A hydrophobic patch rimmed with polar and charged groups poses a double problem: a binder must cover the greasy middle closely without burying the rim's charges unpaired. That was the task for a nanobody directed at a largely helical site on a BRCT domain-containing protein from a Gammaproteobacteria bacterium.

Target sequence: MWEDKIDQLRIAGATYCLTGDFVSGDRDAVDMMLRCLGATTSTSVNRSVDYLVIGTLASHDWLYTSHGRKIEKALHLKREGSPIAVITERTLLKHTRQLTNPV

Starting nanobody: QVQLAESGGGLVQPGGSLRLSCSASGGTDSIIVMGWYRQAPGKQRELVASIVMGGEVRTNYADSVKGRFTISRDNVEKRVYLEMNNLKPEDTAVYYCNAFSEYGNYWGQGTQVTVSS

Predicted structure:
Amino acid sequence: MWEDKIDQLRIAGATYCLTGDFVSGDRDAVDMMLRCLGATTSTSVNRSVDYLVIGTLASHDWLYTSHGRKIEKALHLKREGSPIAVITERTLLKHTRQLTNPV
Amino acid sequence: QVQLAESGGGLVQPGGSLRLSCSASGGTDSIIVMGWYRQAPGKQRELVASIVMGGEVRTNYADSVKGRFTISRDNVEKRVYLEMNNLKPEDTAVYYCNAFSEYGNYWGQGTQVTVSS
């Protein structure tokens, strides 16, 4: 399991990086959705990234792709004390549904 | 399954205005964001405008349309509008309604907008 346990997800004002393939839409569509909700998106994992989101269709051989390199960098940053959280596409979408479910 | 129906396209002179409408049906409570993309011949589809479908209104616009186009919503009926003013020949494209939902990303069939003198 490559997911941190998160009670609450901050979207507006947070920086997201996406990796892997998404079942809810292509990665560009998820990127646009996040930006519409007030997030900043980054094409790389760095110290400014608050969340790395792993698409549901993650490769079996992730260590040899740019997808795997992003995951390894996030894990490295976590070991150095970064508050970066690694979450799944499913977790992201569950929390975004809460944002669009007001009265 | 979300279904999208666009309307409002047509032929208009430069400097003119058009209003596009898009209605969503089927599974609409799961929609997070709706918006408009466009594709001109020989070019890639590009975002025009998007709007959050619920909660606080948040919008996003392509730089090329800021100040000229306005996206708005009817969140009860899950309908979005694109008011296009001061149209230019480079706005000529097929405009597609888009809905991003928890369960998938959905597209309309497209409506032609032609700006020509």

Every structure here was computed, and every binding outcome is a prediction from those models, with nothing measured. Residues are numbered sequentially along each chain, without an antibody numbering scheme.

At the start, the binder's Ile32 and Val33 (CDR1), Leu47 (framework), Val52 and Arg58 (CDR2) and Phe100 (CDR3) rested on a patch that included the target's Met32, Met33, Cys36, Leu37 and Leu93. The binder's Glu102 formed a salt bridge with the target's Arg97. Each variant was made from the best design so far, the incumbent, and compared with it.

## A hydroxyl in CDR3

Changing the binder's Tyr103 to Phe left its predicted affinity about the same. The tyrosine had grazed the target's Arg97, while the phenylalanine brushed Val23 and Ser24. Neither ring was much engaged, which probably made the hydroxyl dispensable. The starting design remained the incumbent.

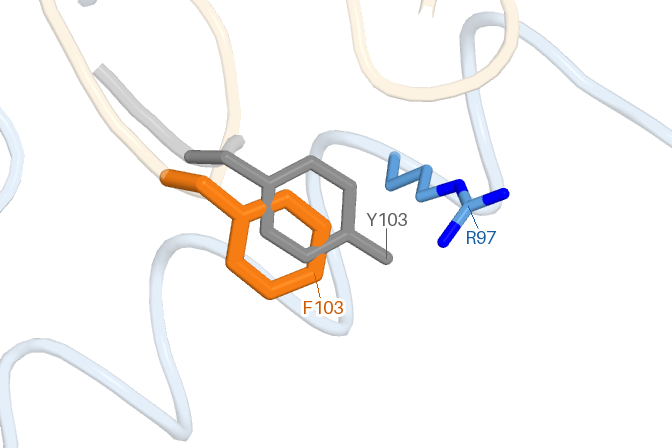
Tyr103 to Phe near the target's Arg97, with the old side chain in gray, the new one in orange and target residues in blue. Here and below, any dashes link polar atoms that lie close in one sampled model; the text counts only contacts that most of the models share.

## An amide in CDR2

Given Ser50 to Asn, the model expected greatly improved binding. Serine had only skimmed the target's Met32 and Cys36, whereas asparagine settled against Cys36, its extra length apparently closing a gap. This variant became the incumbent.

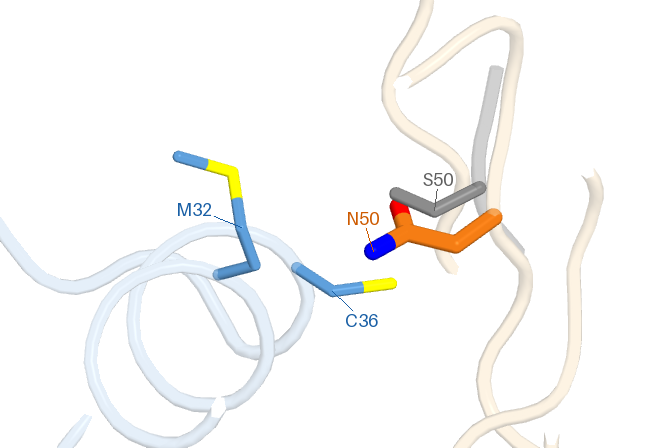
Ser50 to Asn, with the target's Met32 and Cys36.

## Across the three loops

Ser30 to Tyr, Arg58 to Lys and Phe100 to Met together tightened the binder's predicted hold. Tyr30 lay against the target's Arg97, which serine had hardly reached. Lys58 made lighter contact with the target's Leu37 than arginine had, and Met100 kept the ring's hydrophobic partners (Ala29, Val30, Met33 and Leu93) while losing Ser24.

Elsewhere, the binder's Ile32 and Glu102 gained contacts with Arg97 and Lys94 respectively, while its Asp29 lost a backbone hydrogen bond to Arg97 and its Val52 drew away from Cys36. No single mutation could claim the gain, and all three were carried forward.

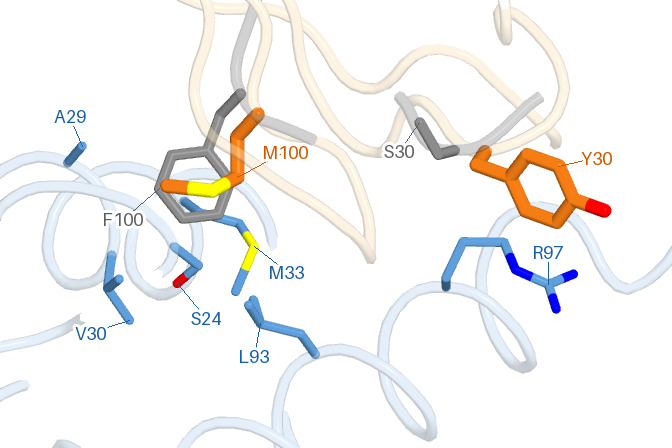
Phe100 to Met and Ser30 to Tyr, with target residues including Val30, Met33, Leu93 and Arg97.

## The charge at position 102

Within the binder, Glu102 to Gln sharply decreased predicted affinity. The glutamate had sat against the target's Lys94 and Arg97, pairing with the latter, and without it no reliable pose emerged. Glutamine is similar in shape but neutral, so the charge was probably what mattered. The incumbent stayed.

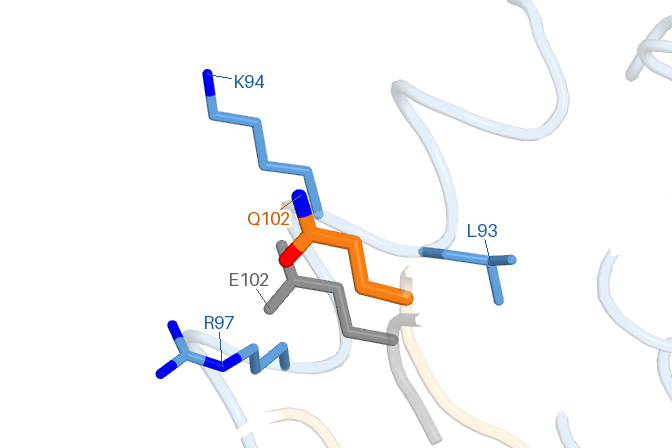
Glu102 to Gln, with the target's Leu93, Lys94 and Arg97.

## Two tyrosines and a methionine

With Lys58 to Met, Glu102 to Tyr and Gly104 to Tyr, the model expected much poorer binding and could not place the binder with confidence. Lys58 and Gly104 had been marginal contacts. Losing the salt bridge to the target's Arg97 might have been enough, though the other mutations could have contributed. None was kept.

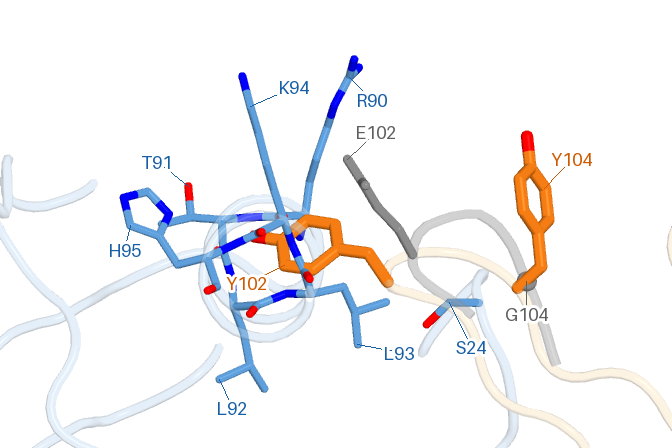
Glu102 to Tyr and Gly104 to Tyr, laid onto the incumbent's pose, with target residues including Ser24, Leu93 and Lys94.

## A ring at position 52

The mutation was Val52 to Tyr, and the predicted hold was far looser. Valine had fitted against the target's Leu37 and Thr100. The tyrosine variant had no convincing pose and was dropped; the ring may simply have lacked room.

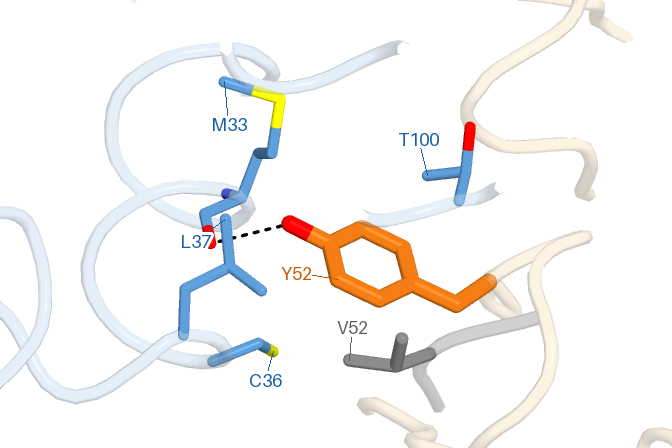
Val52 to Tyr, with the target's Met33, Cys36, Leu37 and Thr100.

## An isomer in CDR1

Changing Ile32 to Leu cut predicted affinity steeply, leaving the pose uncertain and the incumbent in place. Isoleucine had nestled among the target's Met33, Leu93, Thr96 and Arg97. Leucine is just as greasy but branches one carbon farther out, which suggested that exact shape counted here.

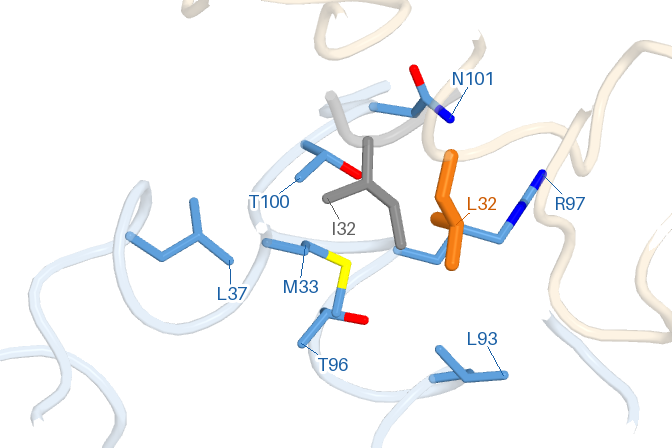
Ile32 to Leu, with target residues including Met33, Leu93, Thr96 and Arg97.

## Positions 30, 52 and 105

Given Tyr30 to Asp, Val52 to Met and Asn105 to Thr, expected binding was greatly diminished, with no dependable pose. The mutations removed the ring from the target's Arg97, lengthened the side chain beside Leu37, and replaced a residue whose backbone had hydrogen-bonded to Ser24. Their effects could not be separated, and all were discarded.

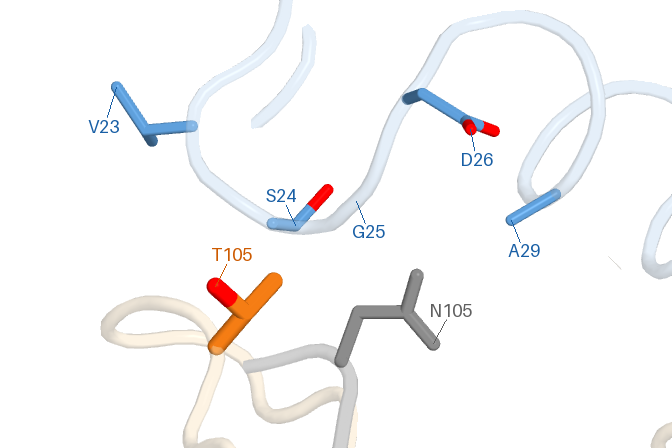
Asn105 to Thr, with the target's Val23, Ser24, Gly25, Asp26 and Ala29.

## Positions 33, 51 and 104

Val33 to Glu, Ile51 to Leu and Gly104 to Ala loosened the predicted hold severely, and the binder found no settled position. Val33 had rested on the target's Met33, while the other two only grazed Cys36 and Ser24. A charge on the hydrophobic patch was a plausible cause, though never tested alone. The incumbent stood.

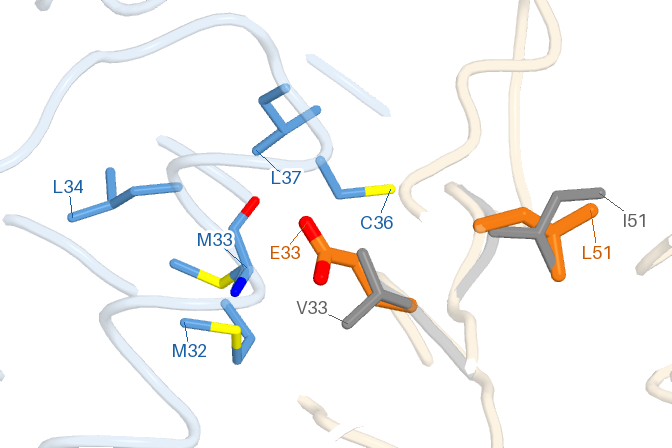
Val33 to Glu and Ile51 to Leu, laid onto the incumbent's pose, with target residues including Met33, Cys36 and Leu37.

## Position 50 revisited

Returning Asn50 to Ser decreased the binder's predicted affinity. By now the asparagine both pressed on the target's Cys36 and hydrogen-bonded to the backbone of Met32; serine kept only a faint touch on Cys36. New contacts elsewhere, with the target's Val103 and Leu93, apparently did not compensate. Asn50 stayed.

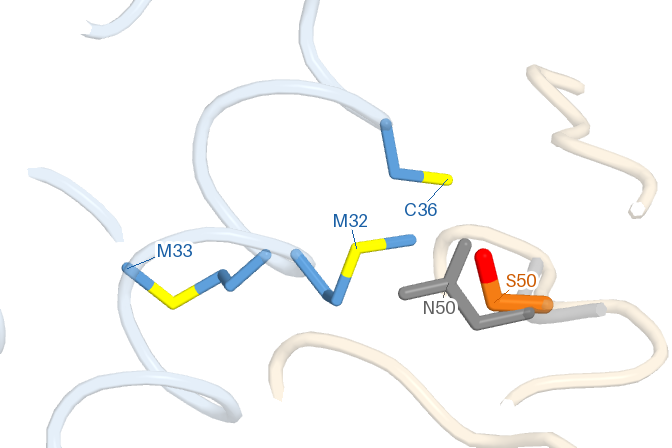
Asn50 to Ser, with the target's Met32, Met33 and Cys36.

## A longer side chain at position 101

With Ser101 to Gln, the model expected much weaker binding and offered no trustworthy pose. The serine had only brushed the target's Leu93, so the contacts did not explain the loss. The mutation was dropped.

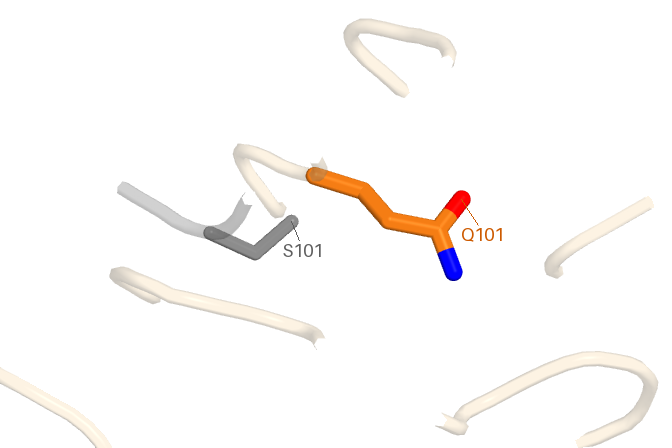
Ser101 to Gln, with no target residue close enough to be drawn.

## Serine at position 32

The change was Ile32 to Ser, and the predicted hold was much looser, with the pose unresolved. A small polar side chain presumably could not fill the space among the target's Met33, Leu93, Thr96 and Arg97. Isoleucine was retained.

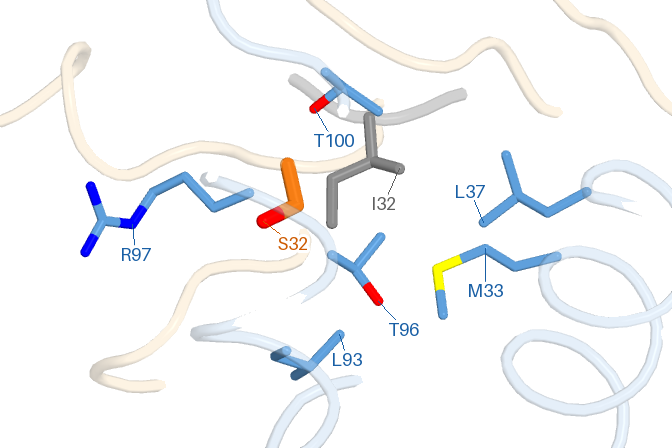
Ile32 to Ser, with target residues including Met33, Leu93, Thr96 and Arg97.

## Positions 32, 58 and 101

Together, Ile32 to Thr, Lys58 to Val and Ser101 to Leu lowered predicted affinity greatly. In a shifted pose, Thr32 hydrogen-bonded to the backbone of the target's Leu93 but lost Met33. Val58 leaned on the target's Leu37, and Leu101 skimmed Ser24 and Leu93.

Despite some new CDR3 contacts, the binder's Tyr30 left Arg97, and its Asp29 and Asn50 lost their hydrogen bonds. The trade seemed a poor one, and the incumbent stayed.

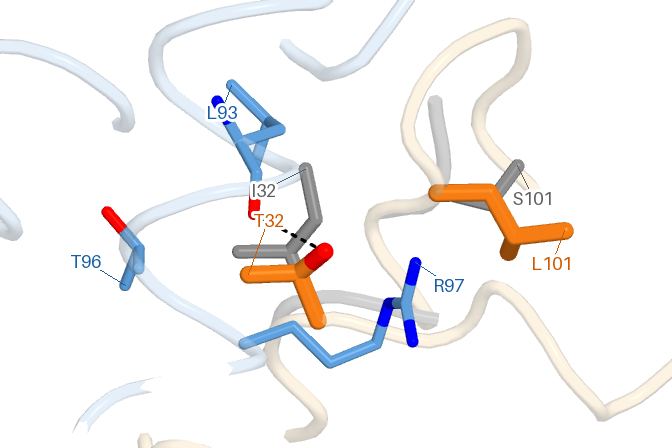
Ile32 to Thr and Ser101 to Leu, with the old binder laid onto the new pose beside the target's Leu93, Thr96 and Arg97.

## Methionine at position 29

Given Asp29 to Met, the model expected far poorer binding and gave no firm pose. The aspartate had made a backbone hydrogen bond to the target's Asn101. It may have helped shape CDR1, but the contacts left the cause open. Asp29 was kept.

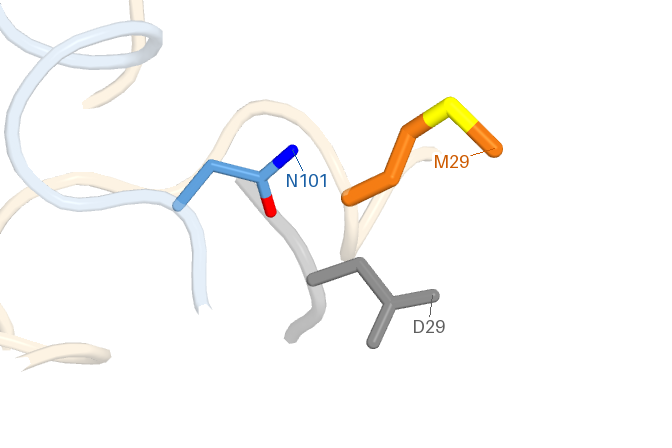
Asp29 to Met, with the target's Asn101.

## Serine at position 54

Gly54 to Ser made the predicted hold much looser and was not adopted. Glycine had just reached the target's Thr100; with serine, the binder took a different pose and this residue had no consistent contact. The loop may have needed glycine's flexibility or small size.

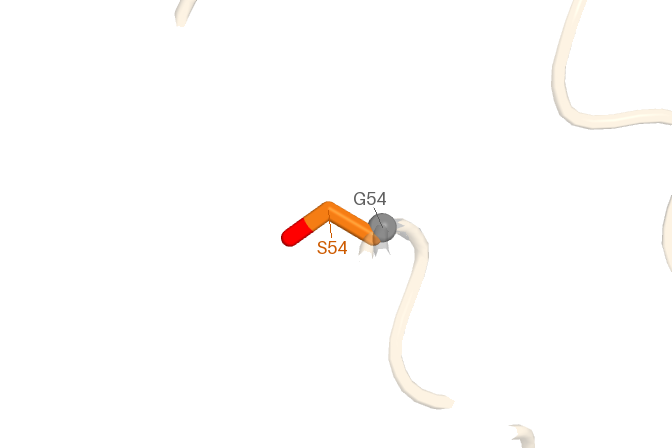
Gly54 to Ser, with the old binder laid onto the new pose and no target residue close enough to be drawn.

## Alanine at position 52

Within the binder, Val52 to Ala increased predicted affinity. Alanine touched the target's Leu37 and Thr100 more lightly than valine had, but the binder's Asp29, Ile32 and Lys58 now rested on the target's Val103, Thr100 and Leu37, respectively. Less bulk probably let the neighbors settle closer, consistent with the earlier tyrosine result. This became the incumbent.

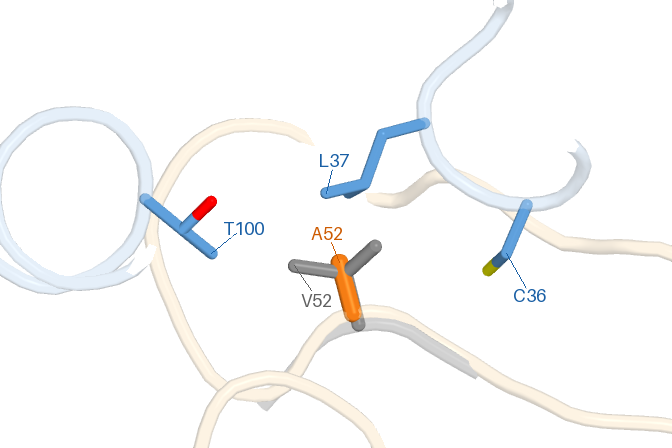
Val52 to Ala, with the target's Cys36, Leu37 and Thr100.

## Positions 50, 58 and 103

With Asn50 to Ser, Lys58 to Arg and Tyr103 to Glu, expected binding fell steeply and no clear pose remained. Asn50 had engaged the target's Met32 and Cys36, Lys58 had lain on Leu37, and Tyr103 had lacked a stable contact. Ser50 had been unfavorable alone, but its share here was unknown. None was kept.

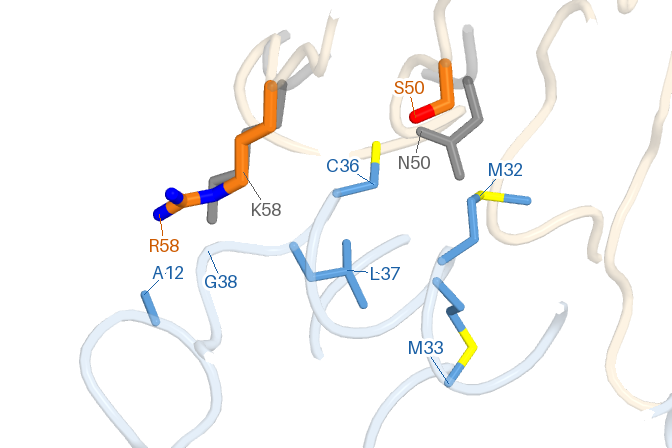
Lys58 to Arg and Asn50 to Ser, with target residues including Met32, Cys36 and Leu37.

## Threonine at position 105

The mutation was Asn105 to Thr, and the predicted hold was neither tighter nor looser. Asparagine had rested on the target's Ser24; threonine made a backbone-to-backbone hydrogen bond there and contacted Gly25. This edge seemed to accept either side chain, and the incumbent stayed.

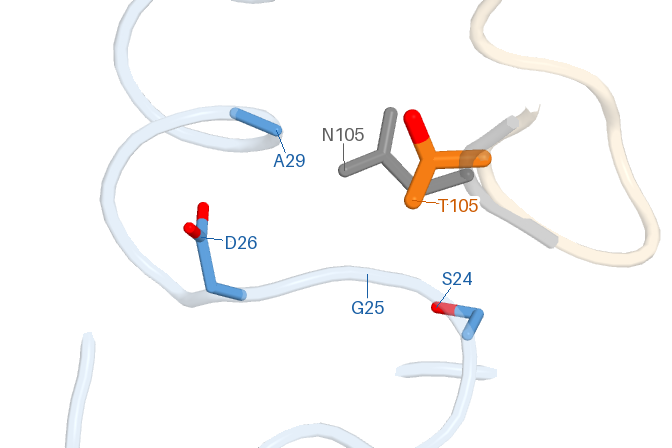
Asn105 to Thr, with the target's Ser24, Gly25, Asp26 and Ala29.

## Leucine at position 54

Changing Gly54 to Leu greatly reduced predicted affinity, and the model could not settle on a pose. Glycine had lain lightly against the target's Thr100 and Asn101. As with serine, adding a side chain seemed to disturb the loop or its approach, so glycine remained.

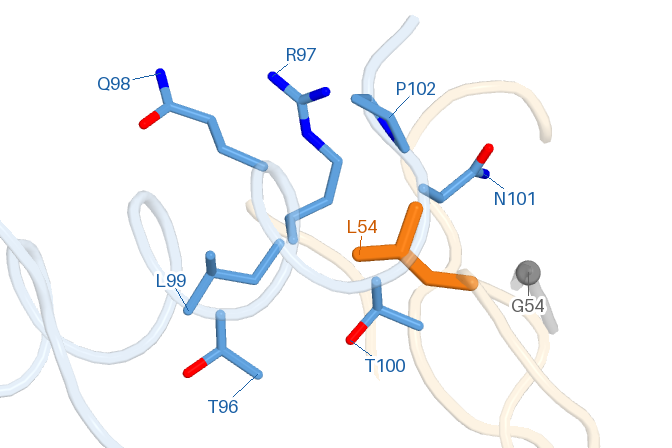
Gly54 to Leu, laid onto the incumbent's pose, with target residues including Thr100 and Asn101.

## What this target wants

The best design carried Ser30 to Tyr, Ser50 to Asn, Val52 to Ala, Arg58 to Lys and Phe100 to Met. It had a confidently modelled interface and was predicted to bind far better than the start.

Final nanobody: QVQLAESGGGLVQPGGSLRLSCSASGGTDYIIVMGWYRQAPGKQRELVANIAMGGEVKTNYADSVKGRFTISRDNVEKRVYLEMNNLKPEDTAVYYCNAMSEYGNYWGQGTQVTVSS

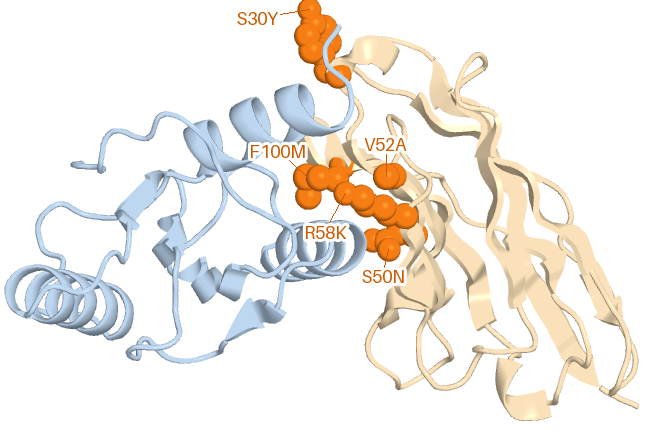
The whole final complex, with the target in pale blue, the binder in pale orange and side chains that differ from the start as orange spheres.

The predictions favored hydrophobic cover for the target's Met32, Met33, Cys36 and Leu37, supplied by the binder's Ile32, Val33, Leu47 and Met100, with isoleucine specifically preferred at 32. They also favored polar groups with defined partners: the binder's Asn50 for the backbone of Met32, its Glu102 for Arg97, and its Asp29 beside Asn101. Tyr30 on Arg97 and Lys58 on Leu37 added contacts, although they and Met100 only ever improved the design as a group.

Small residues were favored in the binder at 52 (alanine), 54 (glycine) and 101 (serine), while 103 and 105 each tolerated a modest swap. The changes to avoid, on these predictions, were neutralizing Glu102, reshaping Ile32, shortening Asn50, making Asp29 hydrophobic, and adding bulk at 52, 54 or 101.